Student: The target is the toxin RelG, and the binder is a nanobody.

Target sequence: MTSYRVEFTTAAAKEIRKLDAQIRRRILVGIAELEREPRPPGVRKLSGYDNAWRVRIGDYRVLYEVIDDQVLVTLVRVAHRRDVYEI

Starting nanobody: EVQLVESGGGVVQPGRSLRLSCAASGFLISDFDMHWVRQAPGKGLEWIGNIDDDGDTYYNPSLKSLVTISRDDSTNTLYLQMNSLRAEDTAIYYCAREDYYRPKLAYWGKGTLVTVSS

Folding the sequences together gives this model.
Amino acid sequence: MTSYRVEFTTAAAKEIRKLDAQIRRRILVGIAELEREPRPPGVRKLSGYDNAWRVRIGDYRVLYEVIDDQVLVTLVRVAHRRDVYEI
Amino acid sequence: EVQLVESGGGVVQPGRSLRLSCAASGFLISDFDMHWVRQAPGKGLEWIGNIDDDGDTYYNPSLKSLVTISRDDSTNTLYLQMNSLRAEDTAIYYCAREDYYRPKLAYWGKGTLVTVSS
């Protein structure tokens, strides 16, 4: 059984720290599941990138990369699916 | 290469409708949030709305009753339907795409001018 290592970019770590505690817990549980299955049912591979993937956890989107050669998942972004947009 | 090309602008009379198109290449529009933004002469940018990857739409509350955003995934084209046009809707209209690695709208088209004039 292969278990992937999960790393966080600085941006993803900052985004996770800003979440309310209940939401952060839910997102971290979902991220831990990527260790066992980095491409779960319902995942999307994002066009225009080499190895970018996205999952939804509640109203949040989690962007990550999967590097199979290194058995590594790198979280890149965690963002609410809809915020009021400021230009 | 990511490209966004708006079309469908022009001079229209008040009260008429107009549909703008945004042809996308280099990516699938169904994978990203796609946005419409406008800029009236001498004004700042005004966000019109977006369509997310599930196809759900979200609009600026001040414009919600006047606009509809849609897309055609088979032609990779984003649309903006505008109804009951007014002189204040005169603006350059842009489509834009988020870049998940760089927050905010990172890719913009050149825009298409809509002039509402009698």

What is the site like?

Tutor: It spans strands and loops rich in arginine, with hydrophobic residues among them, and includes RelG's C-terminal tail. Every structure and binding change here is a computational prediction, not an observation. Numbering runs sequentially along each chain, without an antibody scheme. Each design is compared with its parent, the best so far.

Student: What do D56Y and K104L do to the starting nanobody?

Tutor: They are predicted to diminish binding. D56 in CDR2 forms a salt bridge with target R81, which tyrosine cannot replace, while K104 in CDR3 only grazes target Y85. The lost acid is a plausible cause, but this design has no reliable placement on the target.

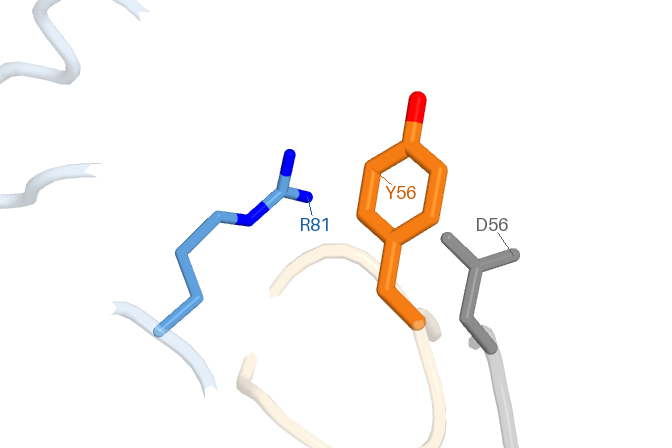
D56Y beside target R81, with the old side chain gray, the new one orange and target residues blue. Each close-up shows one of several predicted models, with close polar atoms joined by dashes; the discussion ignores those that don't recur across predictions.

Student: And D31A with D53W?

Tutor: Predicted binding diminishes. D31 in CDR1 hydrogen-bonds to target S47, and D53 in CDR2 pairs with target R44, R54, R56 and R61. The new contacts are uncertain, but neither replacement offers negative charge to this basic surface.

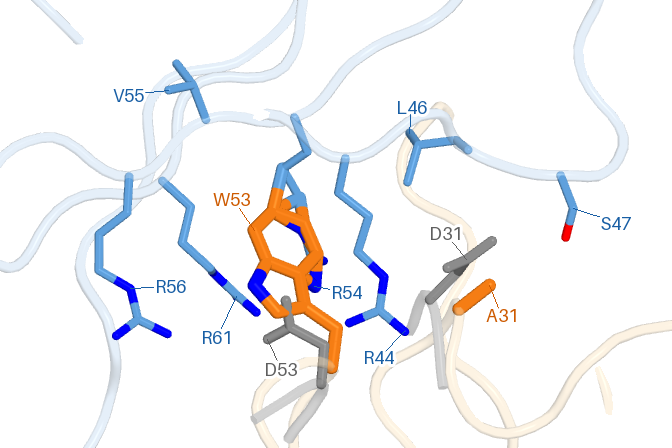
D53W and D31A with target R44, S47, R54, R56 and R61.

Student: What about D31G with Y101F?

Tutor: This pair is expected to diminish binding. Glycine has no side chain to offer target S47. Y101 in CDR3 lies against target Y49, A52, L63 and V76 and hydrogen-bonds to target E65; phenylalanine keeps the ring but lacks the hydroxyl. Without a dependable structure, either loss could be responsible.

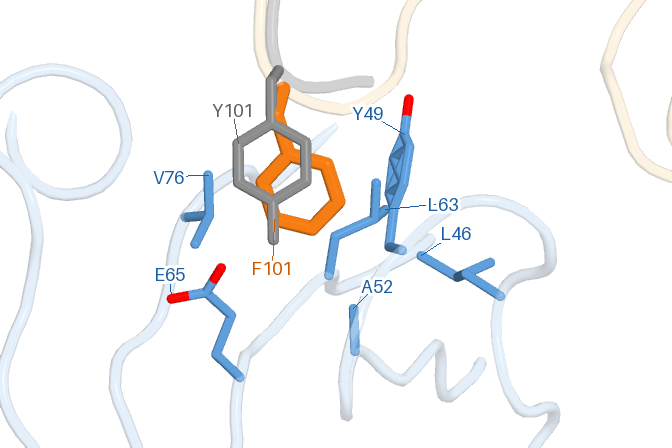
Y101F among target L46, Y49, A52, L63, E65 and V76.

Student: Suppose Y101F comes with K104I.

Tutor: Modelled binding diminishes again. K104 has little contact to lose, so suspicion falls on Y101's hydrogen bond to target E65, though the resulting arrangement is unclear.

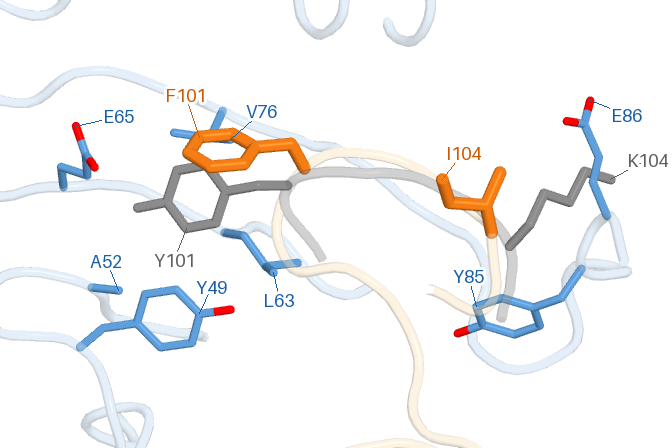
Y101F and K104I with target Y49, L63, E65, Y85 and E86.

Student: How do D54N and D99K fare?

Tutor: They diminish predicted binding. D54 in CDR2 bridges target R56 and R81, and D99 in CDR3 hydrogen-bonds to target Y49. No trustworthy complex emerges, but removing two acids and adding a lysine probably suits an arginine-rich site poorly.

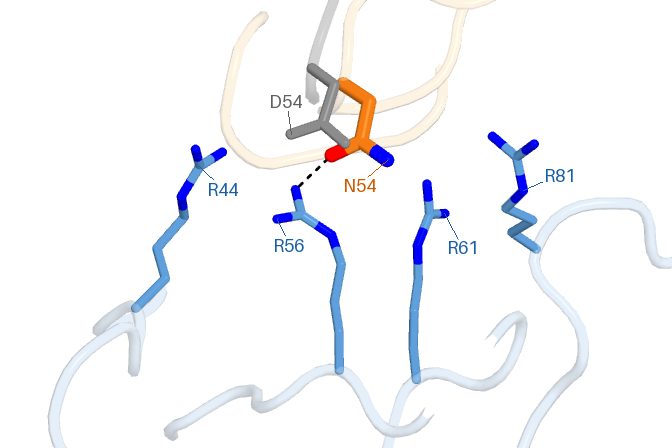
D54N near target R44, R56, R61 and R81.

Student: And D53N alongside Y101F?

Tutor: The prediction is diminished binding, with the geometry unresolved. Asparagine is about the size of D53 but cannot form its salt bridges to the target's arginines, which suggests that charge matters. However, Y101F, with its missing hydroxyl, could also account for the result.

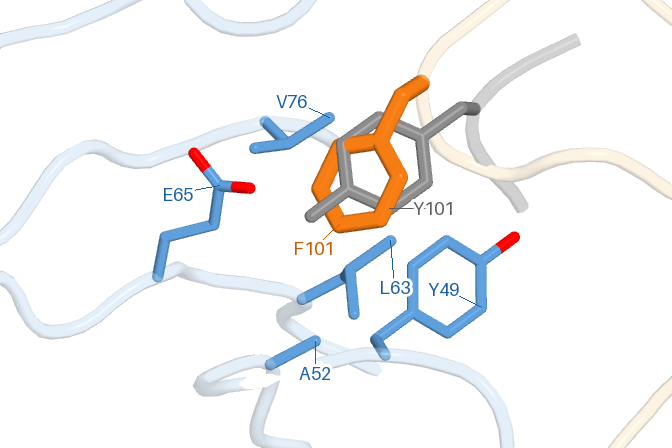
Y101F against target Y49, A52, L63, E65 and V76.

Student: What happens with S30D and Y100F?

Tutor: They are predicted to boost binding greatly. In CDR1, S30's backbone hydrogen bond to target R44 gives way to a salt bridge from D30. In CDR3, Y100 rests on target L46 and bonds through its backbone to target R77, whereas F100 settles against target L46, Y49, A52, L63, Y64, E65 and V76. Shedding the hydroxyl may let the ring bury itself in this largely hydrophobic patch. Either change could drive the gain, and both carry forward in the new parent.

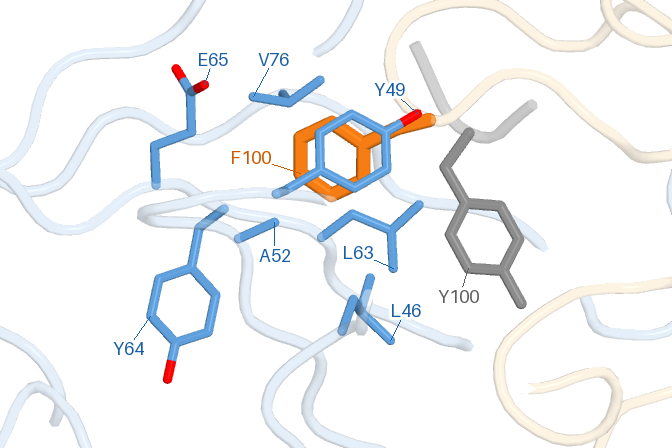
Y100F with target L46, Y49, A52, L63, Y64, E65 and V76.

Student: On that parent, what do D31Y and R97L do?

Tutor: They sharply diminish computed binding. Here D31 makes a salt bridge to target R44 and hydrogen bonds to target S47 and R54, while R97 in CDR3 hydrogen-bonds to target Y49. The replacements probably cannot sustain that polar network, although their positions are uncertain.

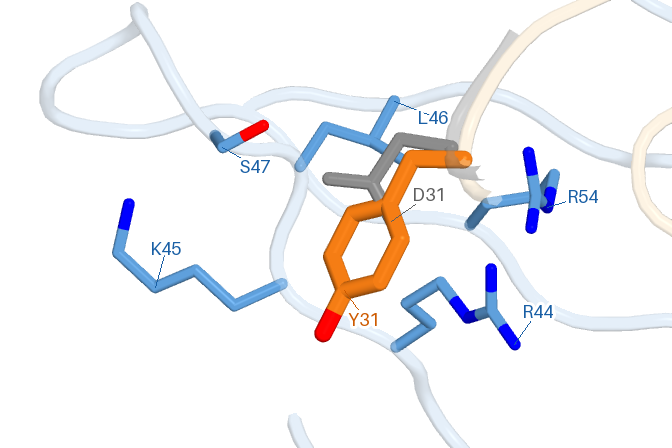
D31Y, laid onto the earlier design's pose, with target R44, L46, S47 and R54.

Student: What about G26A and Y107R?

Tutor: Binding is predicted to diminish greatly. G26 in CDR1 and Y107 in CDR3 only brush target G48 and Y49, respectively, and neither replacement makes a lasting contact. Binder L28 and D31 lose some contacts, hinting at a shift in CDR1, but direct contacts do not explain so large an effect.

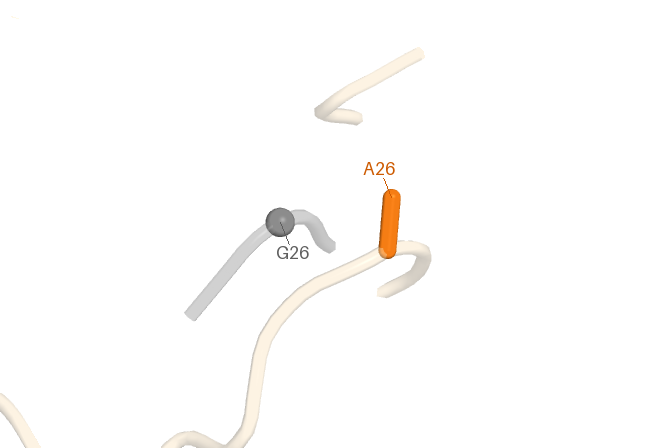
G26A, with no target residue close enough to be drawn.

Student: And D31W with E98W?

Tutor: Expected binding diminishes steeply. Besides D31's network, the parent has E98 in CDR3 pairing with target R77 and hydrogen-bonding to target Y85. Two tryptophans remove both charges and may crowd the interface, though the design cannot be placed with confidence.

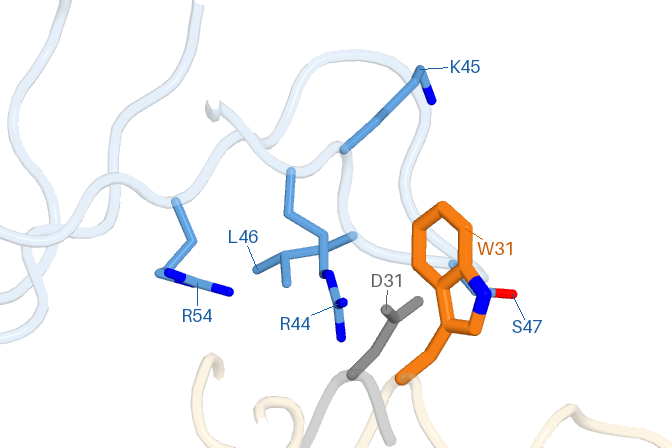
D31W beside target R44, K45, L46, S47 and R54.

Student: How about D33S and P103K?

Tutor: Predicted binding is essentially unchanged, so the parent stays. Serine in CDR1 gives up D33's hydrogen bond and packing with target Y85. In CDR3, K103 keeps proline's backbone bond to target E86, lies against target Y85 and adds a salt bridge to target D83. The gains and losses may cancel.

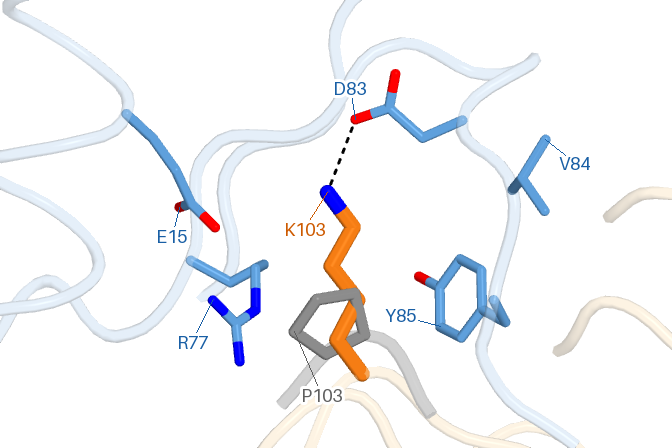
P103K with target E15, R77, D83, V84 and Y85.

Student: What if P103K is paired with Y58N?

Tutor: That diminishes modelled binding. N58 in CDR2 still touches target R82 and adds a hydrogen bond to it, but K103 now lies against target R77 and Y85 without the salt bridge. Binder D30 also loses its bridge to target R44. Those missing charge pairs may matter, but neither change is isolated.

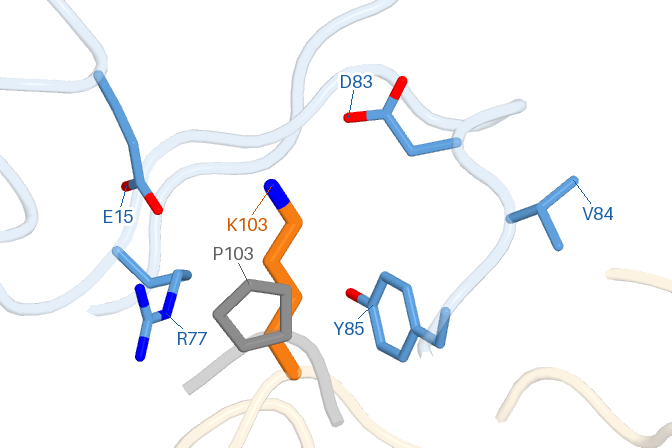
P103K near target R77, D83, V84 and Y85.

Student: What comes of D52E and R97V?

Tutor: They are predicted to diminish binding markedly. The longer acid in CDR2 switches its salt bridge from target R81 to target R61, and valine loses R97's hydrogen bond to target Y49. An acid's reach may matter as well as its charge, or R97 may be the real loss, since both designs that replace it fare badly.

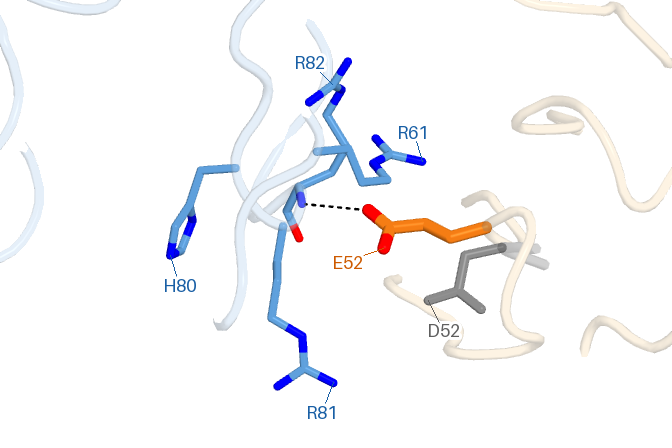
D52E with target R61, H80, R81 and R82.

Student: And Y58T with L105F?

Tutor: Computed binding is much diminished. Threonine scarcely reaches target R82, where Y58 rests. L105 in CDR3 contacts target Y85 and pairs backbone to backbone with target E86, whereas F105 touches target I87 instead. Together they may disturb how the target's tail lies across the binder.

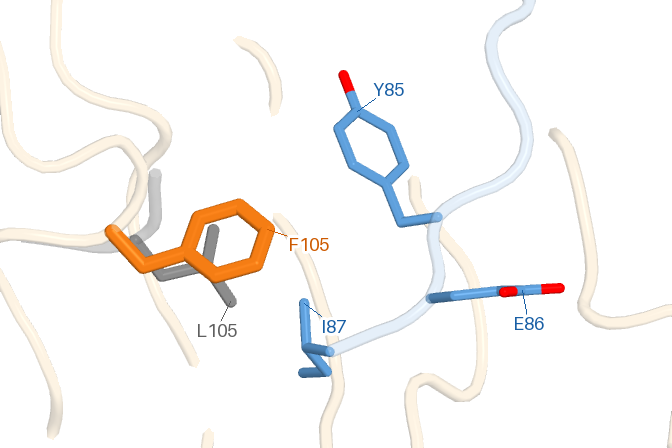
L105F beside target Y85, E86 and I87.

Student: What do L28H and F100W do?

Tutor: They strongly diminish predicted binding. Histidine in CDR1 loses L28's backbone hydrogen bond to target S47. W100 still meets target L46, Y49 and L63, but trades target A52, Y64, E65 and V76 for contacts with arginines. The larger ring may fit the hydrophobic patch poorly, though binder D30 and D31 also lose their bridges to target R44.

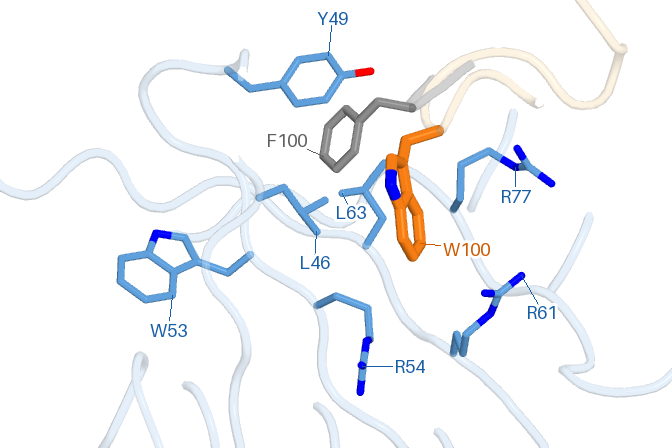
F100W among target L46, Y49, R54, R61, L63 and R77.

Student: How do L28P and L105Y fare?

Tutor: Binding is expected to diminish greatly, and no clear binding mode emerges. Proline restricts the backbone and lacks an amide hydrogen, which could break L28's bond to target S47. Tyrosine, like phenylalanine, may be too bulky for L105's place beside target Y85.

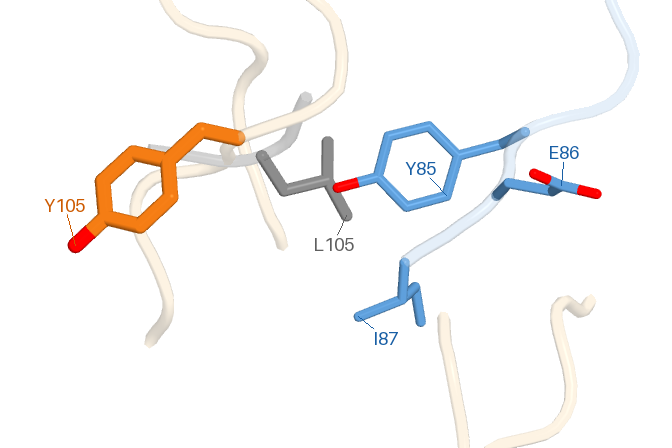
L105Y with target Y85, E86 and I87.

Student: What about E98P and R102Q?

Tutor: These boost predicted binding, and both join the parent. P98 keeps E98's packing against target Y85 but gives up that hydrogen bond and the salt bridge to target R77. Q102 makes a backbone hydrogen bond to that arginine, which R102 hardly reaches. Proline may steady CDR3, and glutamine may relieve repulsion between arginines, but their contributions cannot be separated.

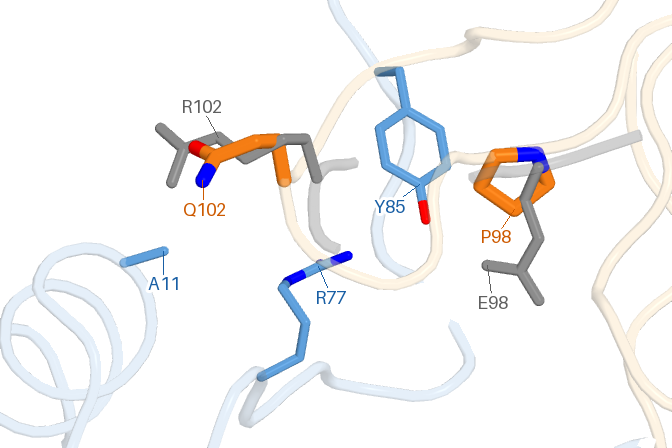
E98P and R102Q with target A11, R77 and Y85.

Student: From there, what do D30S and D31L do?

Tutor: Modelled binding diminishes substantially. Both salt bridges to target R44 disappear. S30 has no consistent partner, and L31 touches target L46 and S47 without the aspartate's hydrogen bonds. Packing alone seems a poor substitute for these polar contacts.

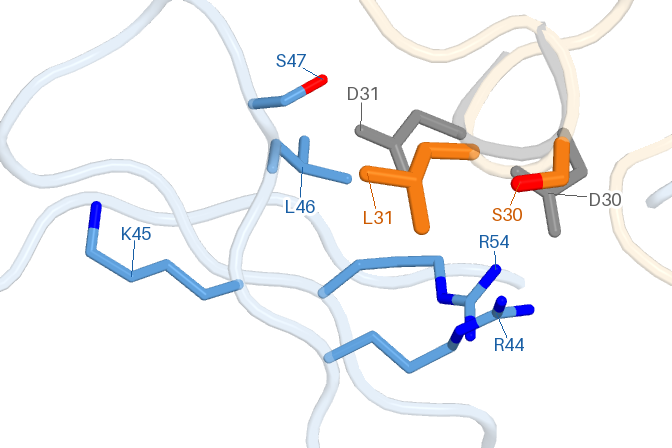
D31L and D30S beside target R44, L46, S47 and R54.

Student: And L28K with D33N?

Tutor: They are predicted to boost binding, so both are kept. K28 loses leucine's packing against target S47 but retains the backbone hydrogen bond, suggesting that the backbone matters more here. D33 only skims target Y85 in this parent, whereas N33 hydrogen-bonds to the backbone of target R81. Binder D30 and N50 also gain hydrogen bonds to target R54 and D83, respectively. The added bonds may explain the pair's benefit.

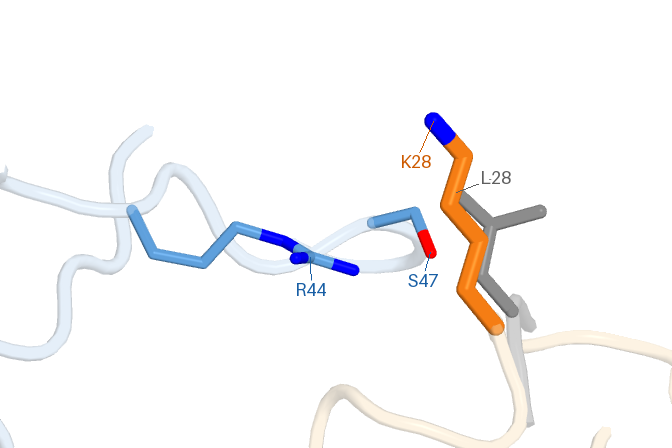
L28K near target R44 and S47.

Student: Which design is best overall?

Tutor: The one carrying L28K, S30D, D33N, E98P, Y100F and R102Q. Together they are predicted to boost binding greatly over the start, with a confidently modelled interface.

Final nanobody: EVQLVESGGGVVQPGRSLRLSCAASGFKIDDFNMHWVRQAPGKGLEWIGNIDDDGDTYYNPSLKSLVTISRDDSTNTLYLQMNSLRAEDTAIYYCARPDFYQPKLAYWGKGTLVTVSS

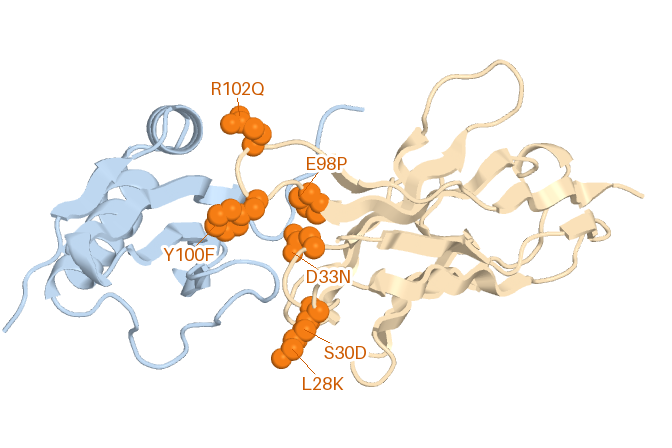
The whole final complex, with the target pale blue, the binder pale orange and side chains that differ from the start as orange spheres.

Student: So what does RelG want from a binder?

Tutor: The predictions favor short acidic side chains facing its arginines. Binder D30 and D31 pair with target R44, with D31 also bonding to target S47. Binder D52, D53, D54 and D56 collectively engage target R54, R56, R61 and R81.

They also favor phenylalanine at binder position 100 on the patch around target L46, L63 and V76, supported by hydrogen bonds from binder Y101 to target E65 and binder R97 to target Y49. The target's tail, at V84, Y85 and I87, suits mostly nonpolar partners: binder P98, P103 and L105, with framework V37, L45, W47 and W108. Binder Y58 lies against target R82, while binder K28, N33 and Q102 supply hydrogen bonds involving a backbone.

Because the changes come in pairs, single-position lessons remain inferences. Still, the predictions argue against removing the CDR2 acids, replacing binder D31, Y58 or R97, dropping Y101's hydroxyl, or enlarging binder positions 100 and 105. Even peripheral binder G26 and Y107 deserve caution. Nor is every acid needed: the favored design has neutral residues at 33 and 98, and keeps its acids where the arginines cluster.